# Design review: a minibinder against SecB

The target was the protein-export protein SecB from Escherichia coli.

Target sequence: MSEQNNTEMTFQIQRIYTKDISFEAPNAPHVFQKDWQPEVKLDLDTASSQLADDVYEVVLRVTVTASLGEETAFLCEVQQGGIFSIAGIEGTQMAHCLGAYCPNILFPYARECITSMVSRGTFPQLNLAPVNFDALFMNYLQQQAGEGTEEHQDA

Starting binder sequence: SEKRRLAREIERLARELARRSGERRPFGFLWEPDNDSYFLWVSQPDENDPLYRRFRAAVERFREVLRRQ

Predicted starting complex, target first:
């Protein structure tokens, strides 16, 4: 018996897949002679599209750039996609789901791809810092709500 | 600076796109200047929308400027 089906909200992962991977080491082999003290930059893009009633694709693009001074050691980019069935929510809840919850699910898969590619470039393993997608999304919402308080910077 | 001007342009375009898309379609951009990282949210990208194309072009230019640093 179970259970009453809860029709208030449903969420289901239908598929997770890598859409694109790229890795470049533009200054190899010279870069291998330098002390490994990288400045690591992480850029995150998310894009969502409705594919059908209650079905969405979310794509997380993770771009990692490791630099030694002014030289790029490597640049690695992954586009990780997922197909999600999402029903019973709308408005702000749907925005949070597509903009934070889904990317958070996709990120570990993208991180693993990046770690693998960095290793294939024979660079020391880099553990990407955890990303708090909820916090990033909340900062976005706060920025939207606070736009009226920064009128003096409207130059 | 070019980075600051592009970041402001991207923010303006994101707000206009969000306003046109309604409540379920976030368009957002957050730049972290201390480490030159950015975070982007895009819902229902429409390549036939001139405003969206301007937004994407600005983002790609910003990425190029960041990569040349």
């Amino acid at each position: 018996m179970s259970e009453q089906n809860n029709t208030e909200m449903t969420f289901q992962i239908q598929r997770i897949y890598t859409k694109d991977i790229s890795f470049e080491a533009p200054n190899a082999p010279h870069v291998f002679q330098k002390d490994w003290q990288p400045e690591v930059k992480l850029d995150l893009d998310t894009a969502s599209s409705q594919l059908a009633d209650d079905v969405y694709e979310v794509v997380l693009r993770v771009t990692v750039t490791a630099s030694l001074g002014e030289e790029t050691a490597f640049l690695c980019e992954v586009q990780q996609g997922g197909i999600f069935s999402i029903a019973g929510i709308e408005g702000t809840q749907m925005a949070h789901c597509l903009g934070a919850y889904c990317p958070n699910i996709l990120f570990p898969y993208a991180r693993e791809c990046i770690t693998s590619m960095v290793s294939r470039g024979t660079f020391p393993q880099l553990n990407l810092a955890p990303v708090n997608f909820d916090a990033l999304f909340m900062n976005y919402l706060q920025q939207q709500a606070g736009e009226g308080t920064e009128e003096h910077q409207d130059a | 600076s070019e980075k600051r001007r592009l970041a402001r342009e991207i923010e303006r375009l994101a707000r206009e796109l969000a306003r046109r898309s309604g409540e379920r379609r976030p368009f957002g951009f957050l730049w972290e200047p201390d480490n030159d990282s950015y975070f982007l949210w895009v819902s229902q990208p429409d390549e036939n929308d001139p405003l969206y194309r301007r937004f994407r072009a600005a983002v790609e230019r910003f990425r190029e400027v960041l990569r040349r640093q």

All structures here, and all gains, losses and ties in binding, were computed rather than measured.

## Round 1: Pro26 to Trp, Phe27 to Ala, Leu30 to Ser

The thing to know about Pro26 to Trp, Phe27 to Ala and Leu30 to Ser is that together they probably weakened the predicted interaction. In the starting binder, loop residue Pro26 had rested against SecB's Ala95 and Tyr140, Phe27's backbone had hydrogen-bonded to that tyrosine, and Leu30 had grazed the target from the first strand. The variant could not be placed reliably on SecB, and no single change could be blamed. The starting design remained the running best.

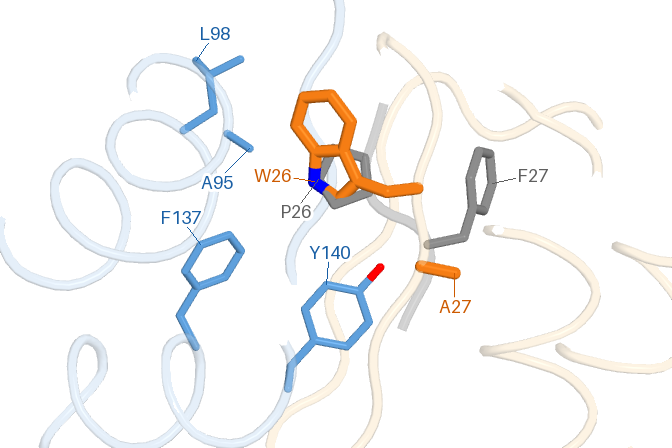
Pro26 to Trp and Phe27 to Ala, with old side chains in gray, new ones in orange and SecB's Ala95, Leu98, Phe137 and Tyr140 in blue. Only one of the repeated predictions is pictured each time, with dashes for its possible hydrogen bonds; the discussion ignores those that don't recur across predictions.

## Round 2: Pro26 to Phe

Consider Pro26 to Phe, which left predicted binding about the same. The phenylalanine still met SecB's Ala95 but gave up Tyr140, while contacts elsewhere were both gained and lost. The loop apparently tolerated a larger hydrophobic ring without profiting from it, and proline stayed.

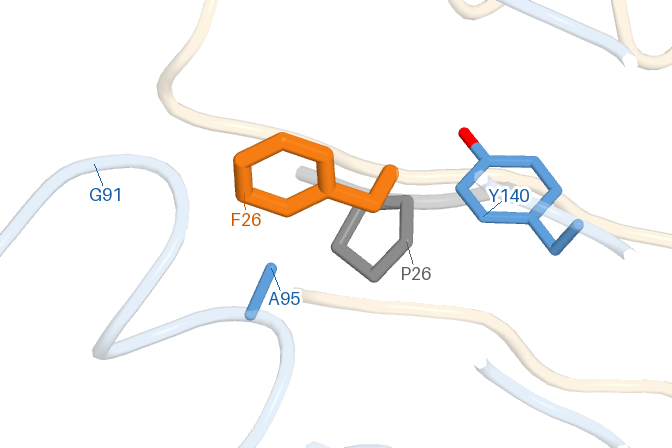
Pro26 to Phe, with SecB's Gly91, Ala95 and Tyr140.

## Round 3: Leu40 to Tyr

For the Leu40 to Tyr variant, we'd expect binding to be far weaker than the running best's. Leu40, in the binder's second strand, had paired its backbone with SecB's Leu44 and Thr46 and lain against Asp45. With tyrosine, no dependable bound structure emerged, perhaps because the bulky ring disturbed this strand pairing.

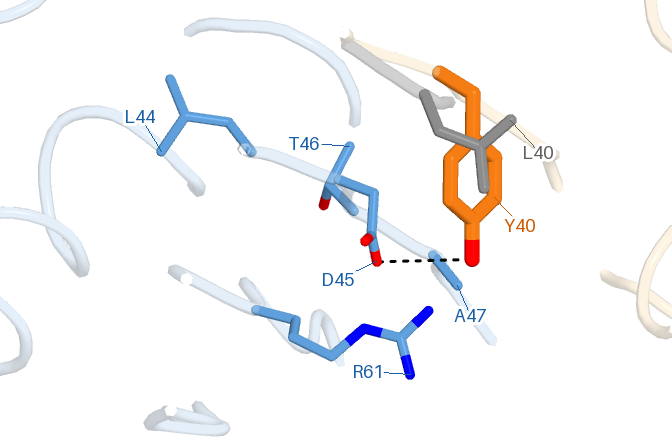
Leu40 to Tyr, with SecB's Leu44, Asp45, Thr46, Ala47 and Arg61.

## Round 4: Val42 to Thr

The thing to know about Val42 to Thr is that it left the modelled interaction essentially alone. Like valine, threonine in this second-strand position made backbone hydrogen bonds with SecB's Thr46 and Ser48 and touched Ala47. Their shared beta-branched shape, well suited to strands, may explain the tie. Valine was retained.

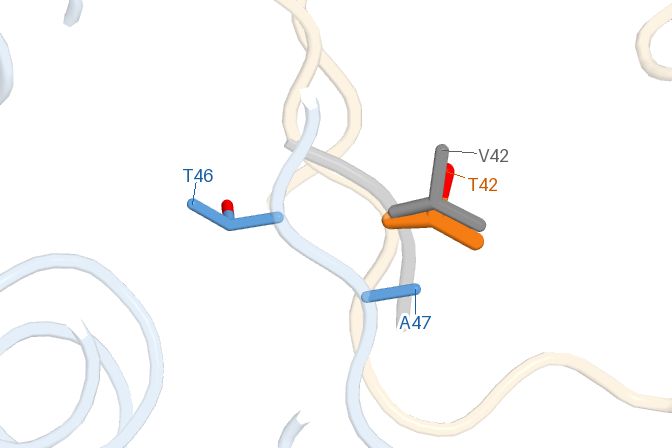
Val42 to Thr, with SecB's Thr46 and Ala47.

## Round 5: Phe27 to Tyr

Consider Phe27 to Tyr, which worsened predicted binding. This loop residue had bonded to SecB's Tyr140 through its backbone, which an added ring hydroxyl need not disturb. Yet the variant's position on the target became uncertain, a result the contacts did not explain.

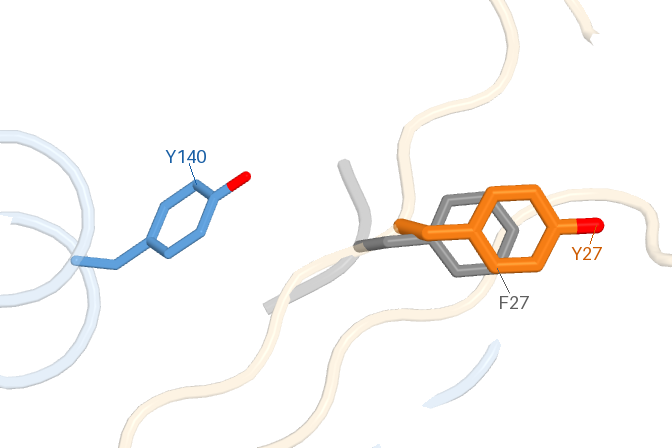
Phe27 to Tyr, with SecB's Tyr140.

## Round 6: Arg24 to Asn, Phe29 to Leu, Arg63 to Met

For the variant combining Arg24 to Asn, Phe29 to Leu and Arg63 to Met, we'd expect stronger binding than the running best's. In the binder's loop, Asn24 settled against SecB's Gly91, which arginine had only brushed. Leu29, in the first strand, skimmed the target's Gln143 as phenylalanine had.

Arg63, in the binder's second helix, had formed salt bridges with SecB's Asp45 and Glu77 but also sat near its positive Arg61; methionine made no lasting contact. A closer loop fit or relief from repulsion may have outweighed the lost bridges, but no change was tested alone. All three were carried forward.

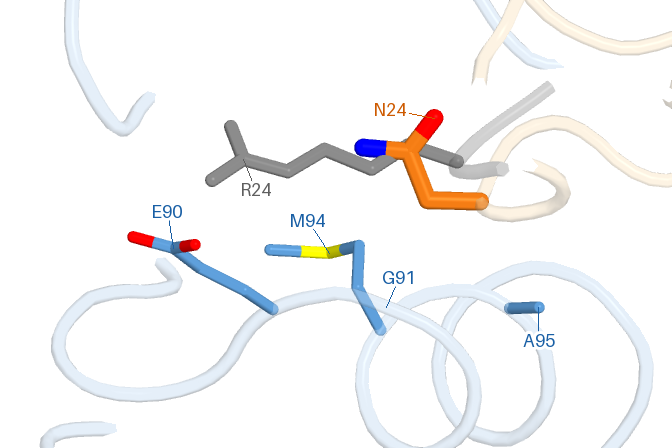
Arg24 to Asn, with SecB's Glu90, Gly91, Met94 and Ala95.

## Round 7: Arg15 to Lys, Leu40 to Arg, Ser43 to Asp

The thing to know about Arg15 to Lys, Leu40 to Arg and Ser43 to Asp is that together they greatly weakened the computed interaction. Arg15, in the binder's first helix, had touched SecB's Gln144 and Glu147, while its Leu40 had paired with the target strand and its Ser43 had hydrogen-bonded to SecB's Ser48. No credible complex remained. New charges along the pairing strand were a plausible cause, though the effects could not be separated.

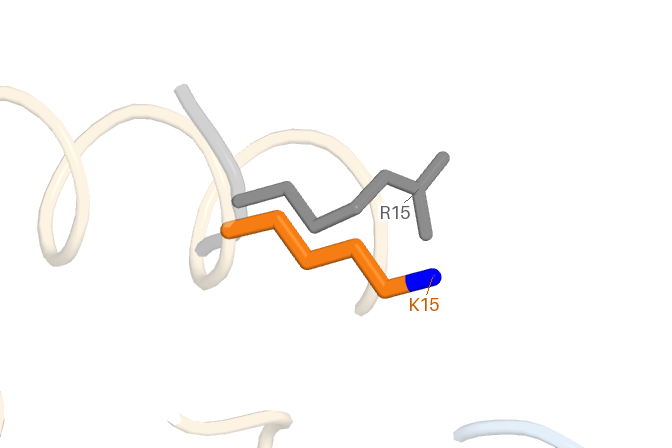
Arg15 to Lys, with the old binder laid onto the new pose.

## Round 8: Val42 to Met

Consider Val42 to Met, which lowered predicted binding. Methionine kept the backbone bonds to SecB's Thr46 and Ser48 and the contact with Ala47. Elsewhere, however, the binder's Asn24 left the target's Gly91, and its Ser37 lost a hydrogen bond to the target's Leu42. Since threonine had been tolerated, this position may prefer a compact, beta-branched side chain.

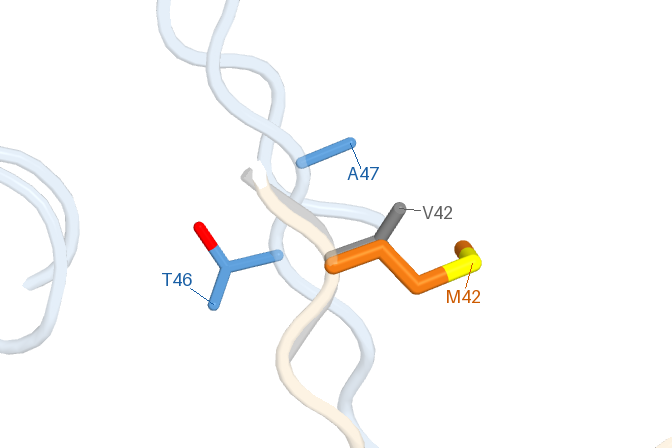
Val42 to Met, with SecB's Thr46 and Ala47.

## Round 9: Asn24 to Glu

For the Asn24 to Glu variant, we'd expect weaker binding than the running best's. Glutamate stayed against SecB's Gly91 and even added a backbone hydrogen bond with Ala95, although the binder's Ser37 again lost its bond. A negative charge near the target's Glu90 may have been unwelcome, but the local contacts did not account for the decline.

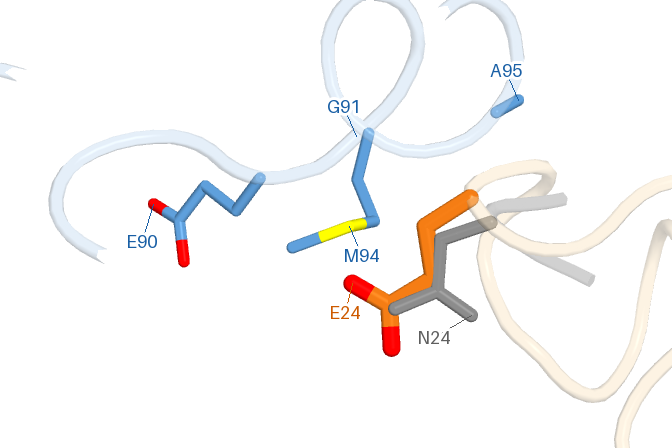
Asn24 to Glu, with SecB's Glu90, Gly91, Met94 and Ala95.

## Round 10: Glu23 to Asn, Leu40 to Lys, Ser43 to Thr

The thing to know about Glu23 to Asn, Leu40 to Lys and Ser43 to Thr is that the set sharply weakened predicted binding. The binder's loop residue Glu23 had hardly reached SecB, whereas its Leu40 and Ser43 had held the target strand. The variant had no well-defined placement. Suspicion fell on losing Leu40, as in rounds 3 and 7, but lysine's effect was not isolated.

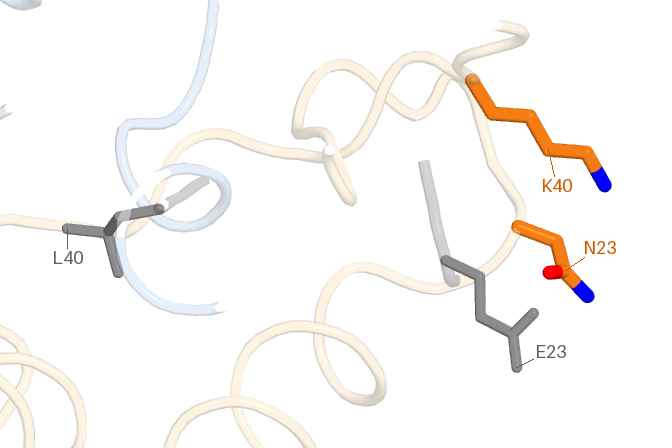
Leu40 to Lys and Glu23 to Asn, with the old binder laid onto the new pose.

## Round 11: Leu30 to Phe

Consider Leu30 to Phe, which made modelled binding far worse. In the running best, this first-strand leucine nestled against Leu136 and Asn139 on a SecB helix. With phenylalanine the complex could not be modelled convincingly, suggesting that a rigid ring fitted this spot poorly despite being hydrophobic.

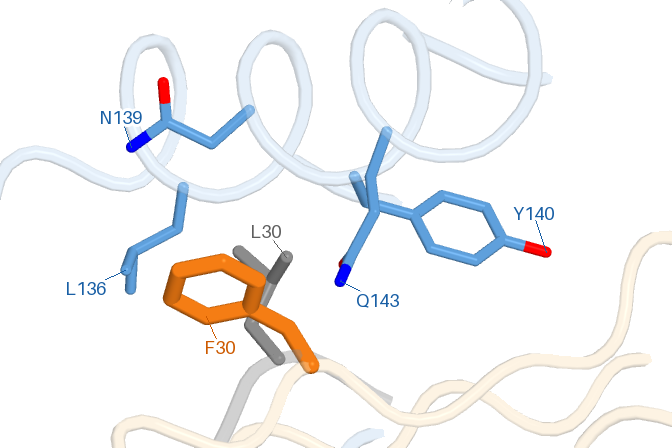
Leu30 to Phe, with SecB's Leu136, Asn139, Tyr140 and Gln143.

## Round 12: Glu23 to Tyr

For the Glu23 to Tyr variant, we'd expect binding to fall below the running best's. Glutamate had lightly touched SecB's Gly91 and Ala95; tyrosine instead leaned on its Gln144. The binder's Ser37 lost its bond to the target's Leu42, so the new contact may have come at the expense of the fit elsewhere.

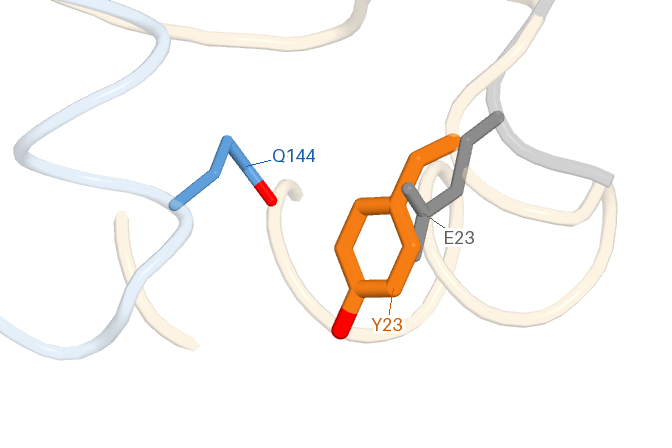
Glu23 to Tyr, with SecB's Gln144.

## Round 13: Phe27 to Tyr

The thing to know about Phe27 to Tyr, now made on the round 6 design, is that it strengthened the predicted interaction. The backbone bond to SecB's Tyr140 persisted. Among other shifts, the binder's Pro26 traded contact with the target's Tyr140 for Gly99, and its Gln44 gained a hydrogen bond to the backbone of SecB's Gln50.

The hydroxyl found no target partner, so the benefit was presumably indirect. Given round 5, it also appeared to depend on one or more of the round 6 changes. Tyr27 joined the running best.

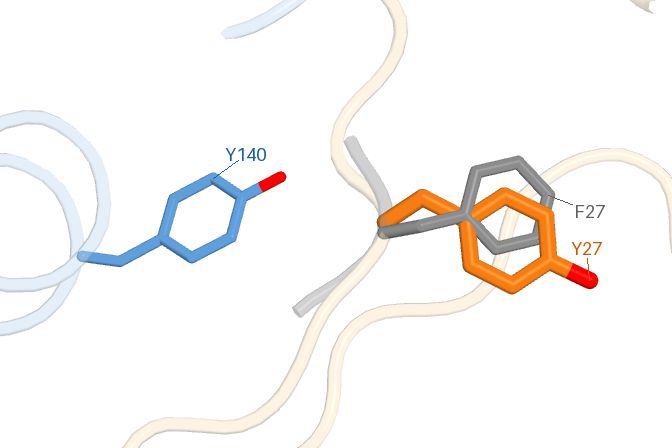
Phe27 to Tyr, with SecB's Tyr140.

## Round 14: Pro45 to Ala

Consider Pro45 to Ala, which greatly reduced predicted binding. This proline, in the loop after the second strand, had made only glancing contact with SecB's Ala47, Ser48 and Ser49, yet without it the binder found no clear seat. Its ring may have served mainly to hold the backbone in shape for pairing.

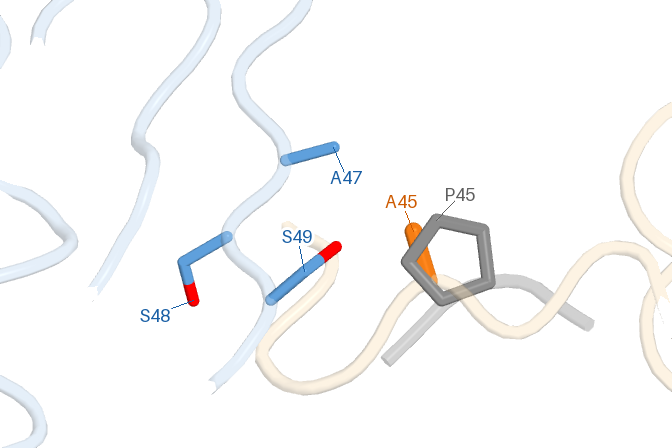
Pro45 to Ala, with SecB's Ala47, Ser48 and Ser49.

## Round 15: Leu30 to Val, Tyr38 to Val, Pro45 to Gln

With Leu30 to Val, Tyr38 to Val and Pro45 to Gln, we'd expect much weaker binding than the running best's. Tyr38, in the binder's second strand, had lain against SecB's Asp43 and paired with its Leu44. No trustworthy arrangement was found for the variant. Because binder positions 30 and 45 had each proved sensitive alone, little could be concluded about Tyr38.

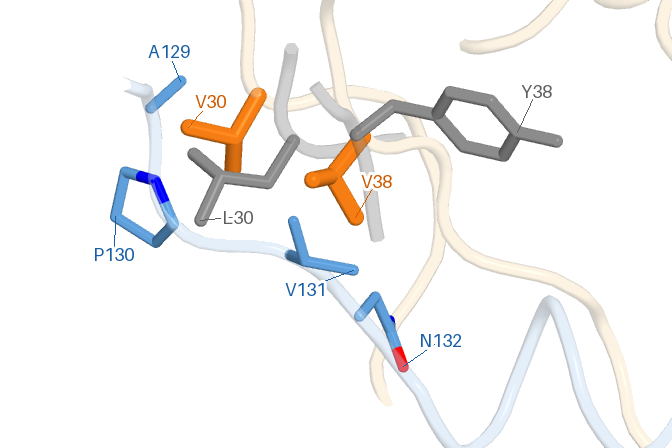
Tyr38 to Val and Leu30 to Val, with the old binder laid onto the new pose and SecB's Ala129, Pro130, Val131 and Asn132 drawn.

## Round 16: Trp41 to Phe

The thing to know about Trp41 to Phe is that it severely weakened the computed interaction. From the second strand, tryptophan had pressed against SecB's Thr46, Gly99, Leu136, Phe137 and Tyr140 and hydrogen-bonded to Gly99's backbone. Phenylalanine is smaller and lacks the ring NH, and either deficit could explain why the variant had no reliable binding position.

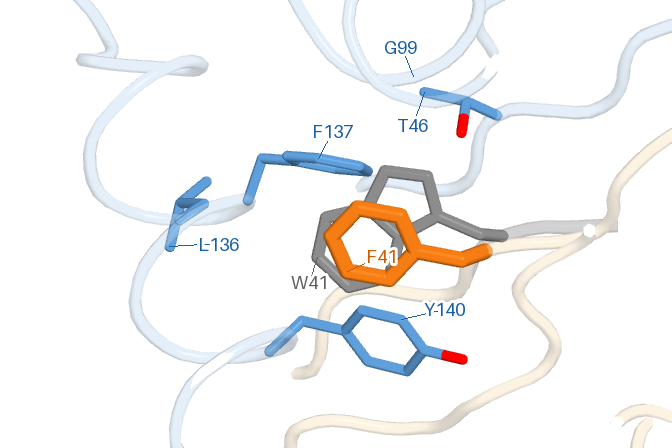
Trp41 to Phe, with SecB's Thr46, Gly99, Leu136, Phe137 and Tyr140.

## Round 17: Glu11 to Arg

Consider Glu11 to Arg, which slightly improved predicted binding. Glutamate, in the first helix, had hydrogen-bonded to SecB's Gln143 while sitting near its likewise negative Glu147. Arginine kept the bond and also lay against Gln143. That added contact and the removal of repulsion plausibly explained the small gain, and Arg11 was carried forward.

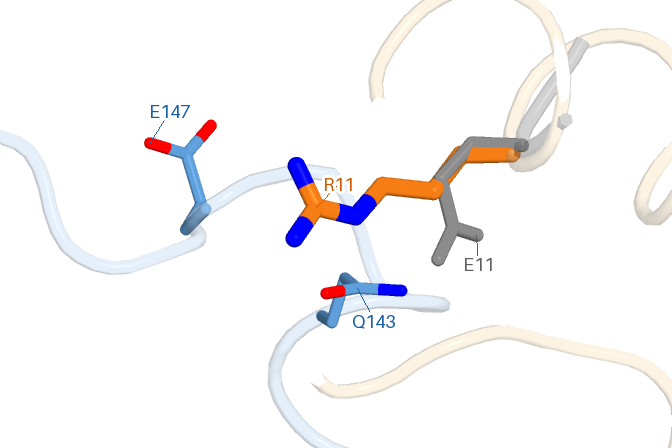
Glu11 to Arg, with SecB's Gln143 and Glu147.

## Round 18: Leu30 to Ile

For the Leu30 to Ile variant, predicted binding was probably weaker than the running best's. Isoleucine kept SecB's Asn139 but exchanged Leu136 for Tyr140 and Gln143, and the binder's Tyr38 lost its backbone pairing with the target's Leu44. Since the two side chains are equal in size, shape seemed to matter here.

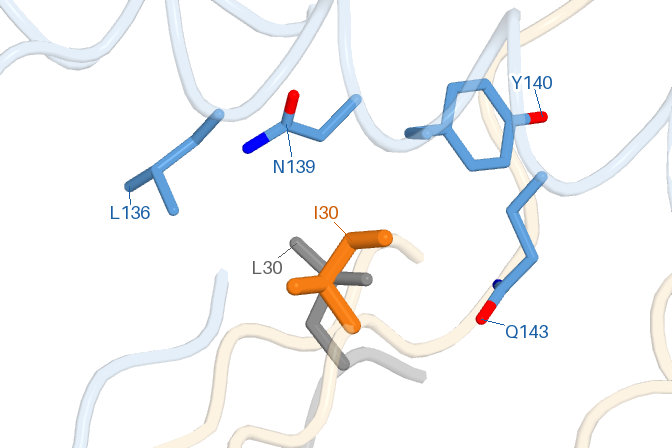
Leu30 to Ile, with SecB's Leu136, Asn139, Tyr140 and Gln143.

## Round 19: Arg25 to Tyr

The thing to know about Arg25 to Tyr is that it left the predicted interaction far weaker. This loop arginine had rested on SecB's Leu98, and with tyrosine the binder could not be positioned with confidence. Arginine's long, flexible chain may have fitted against the leucine in a way a stiff ring could not.

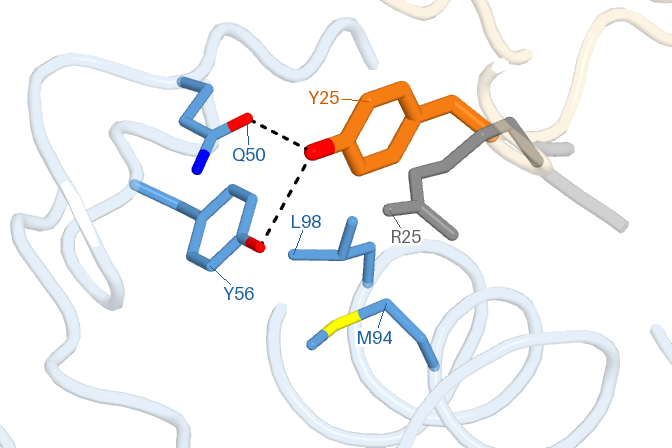
Arg25 to Tyr, with SecB's Gln50, Tyr56, Met94 and Leu98.

## The resulting design

The best design came from round 17 and carried Glu11 to Arg, Arg24 to Asn, Phe27 to Tyr, Phe29 to Leu and Arg63 to Met. It was predicted to bind far better than the start, with moderate confidence in the modelled interface.

Final binder sequence: SEKRRLAREIRRLARELARRSGENRPYGLLWEPDNDSYFLWVSQPDENDPLYRRFRAAVERFMEVLRRQ

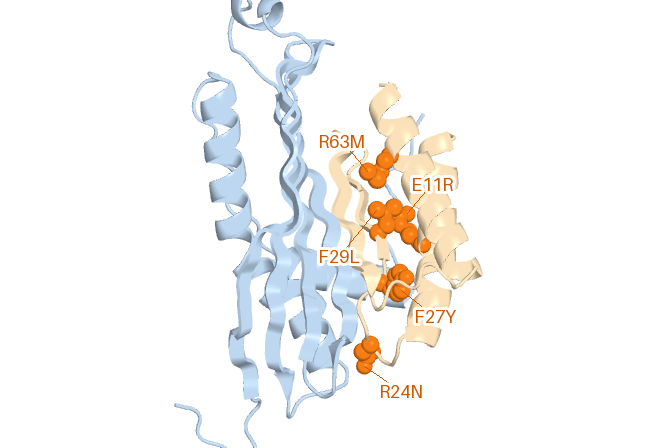
The final complex, with SecB in pale blue, the binder in pale orange and side chains that differ from the start as orange spheres.

## What SecB wants from a binder

The predictions favored a binder segment, Tyr38 to Gln44, whose backbone paired with SecB's Leu44, Thr46 and Ser48. Along it they preferred leucine at 40, a small beta-branched residue at 42, and tryptophan at 41 to reach the target's Gly99 and the hydrophobic patch of Leu136, Phe137 and Tyr140. Proline was favored just beyond, at binder position 45.

Against SecB's helices, they favored the binder's Leu30 on the target's Leu136, its Arg25 on Leu98, and its Asn24, rather than glutamate, by Gly91. Arginine at binder position 11 had a slight edge over glutamate near the target's Glu147. The binder's Tyr27 helped only once Asn24, Leu29 and Met63 were present.

The predictions argued against aromatic replacements at binder positions 25, 30 and 40, tyrosine at 23 and methionine at 42, and less certainly against positive charge at 40. They also cautioned against shrinking Trp41 or treating Pro45 as dispensable merely because it made so little contact.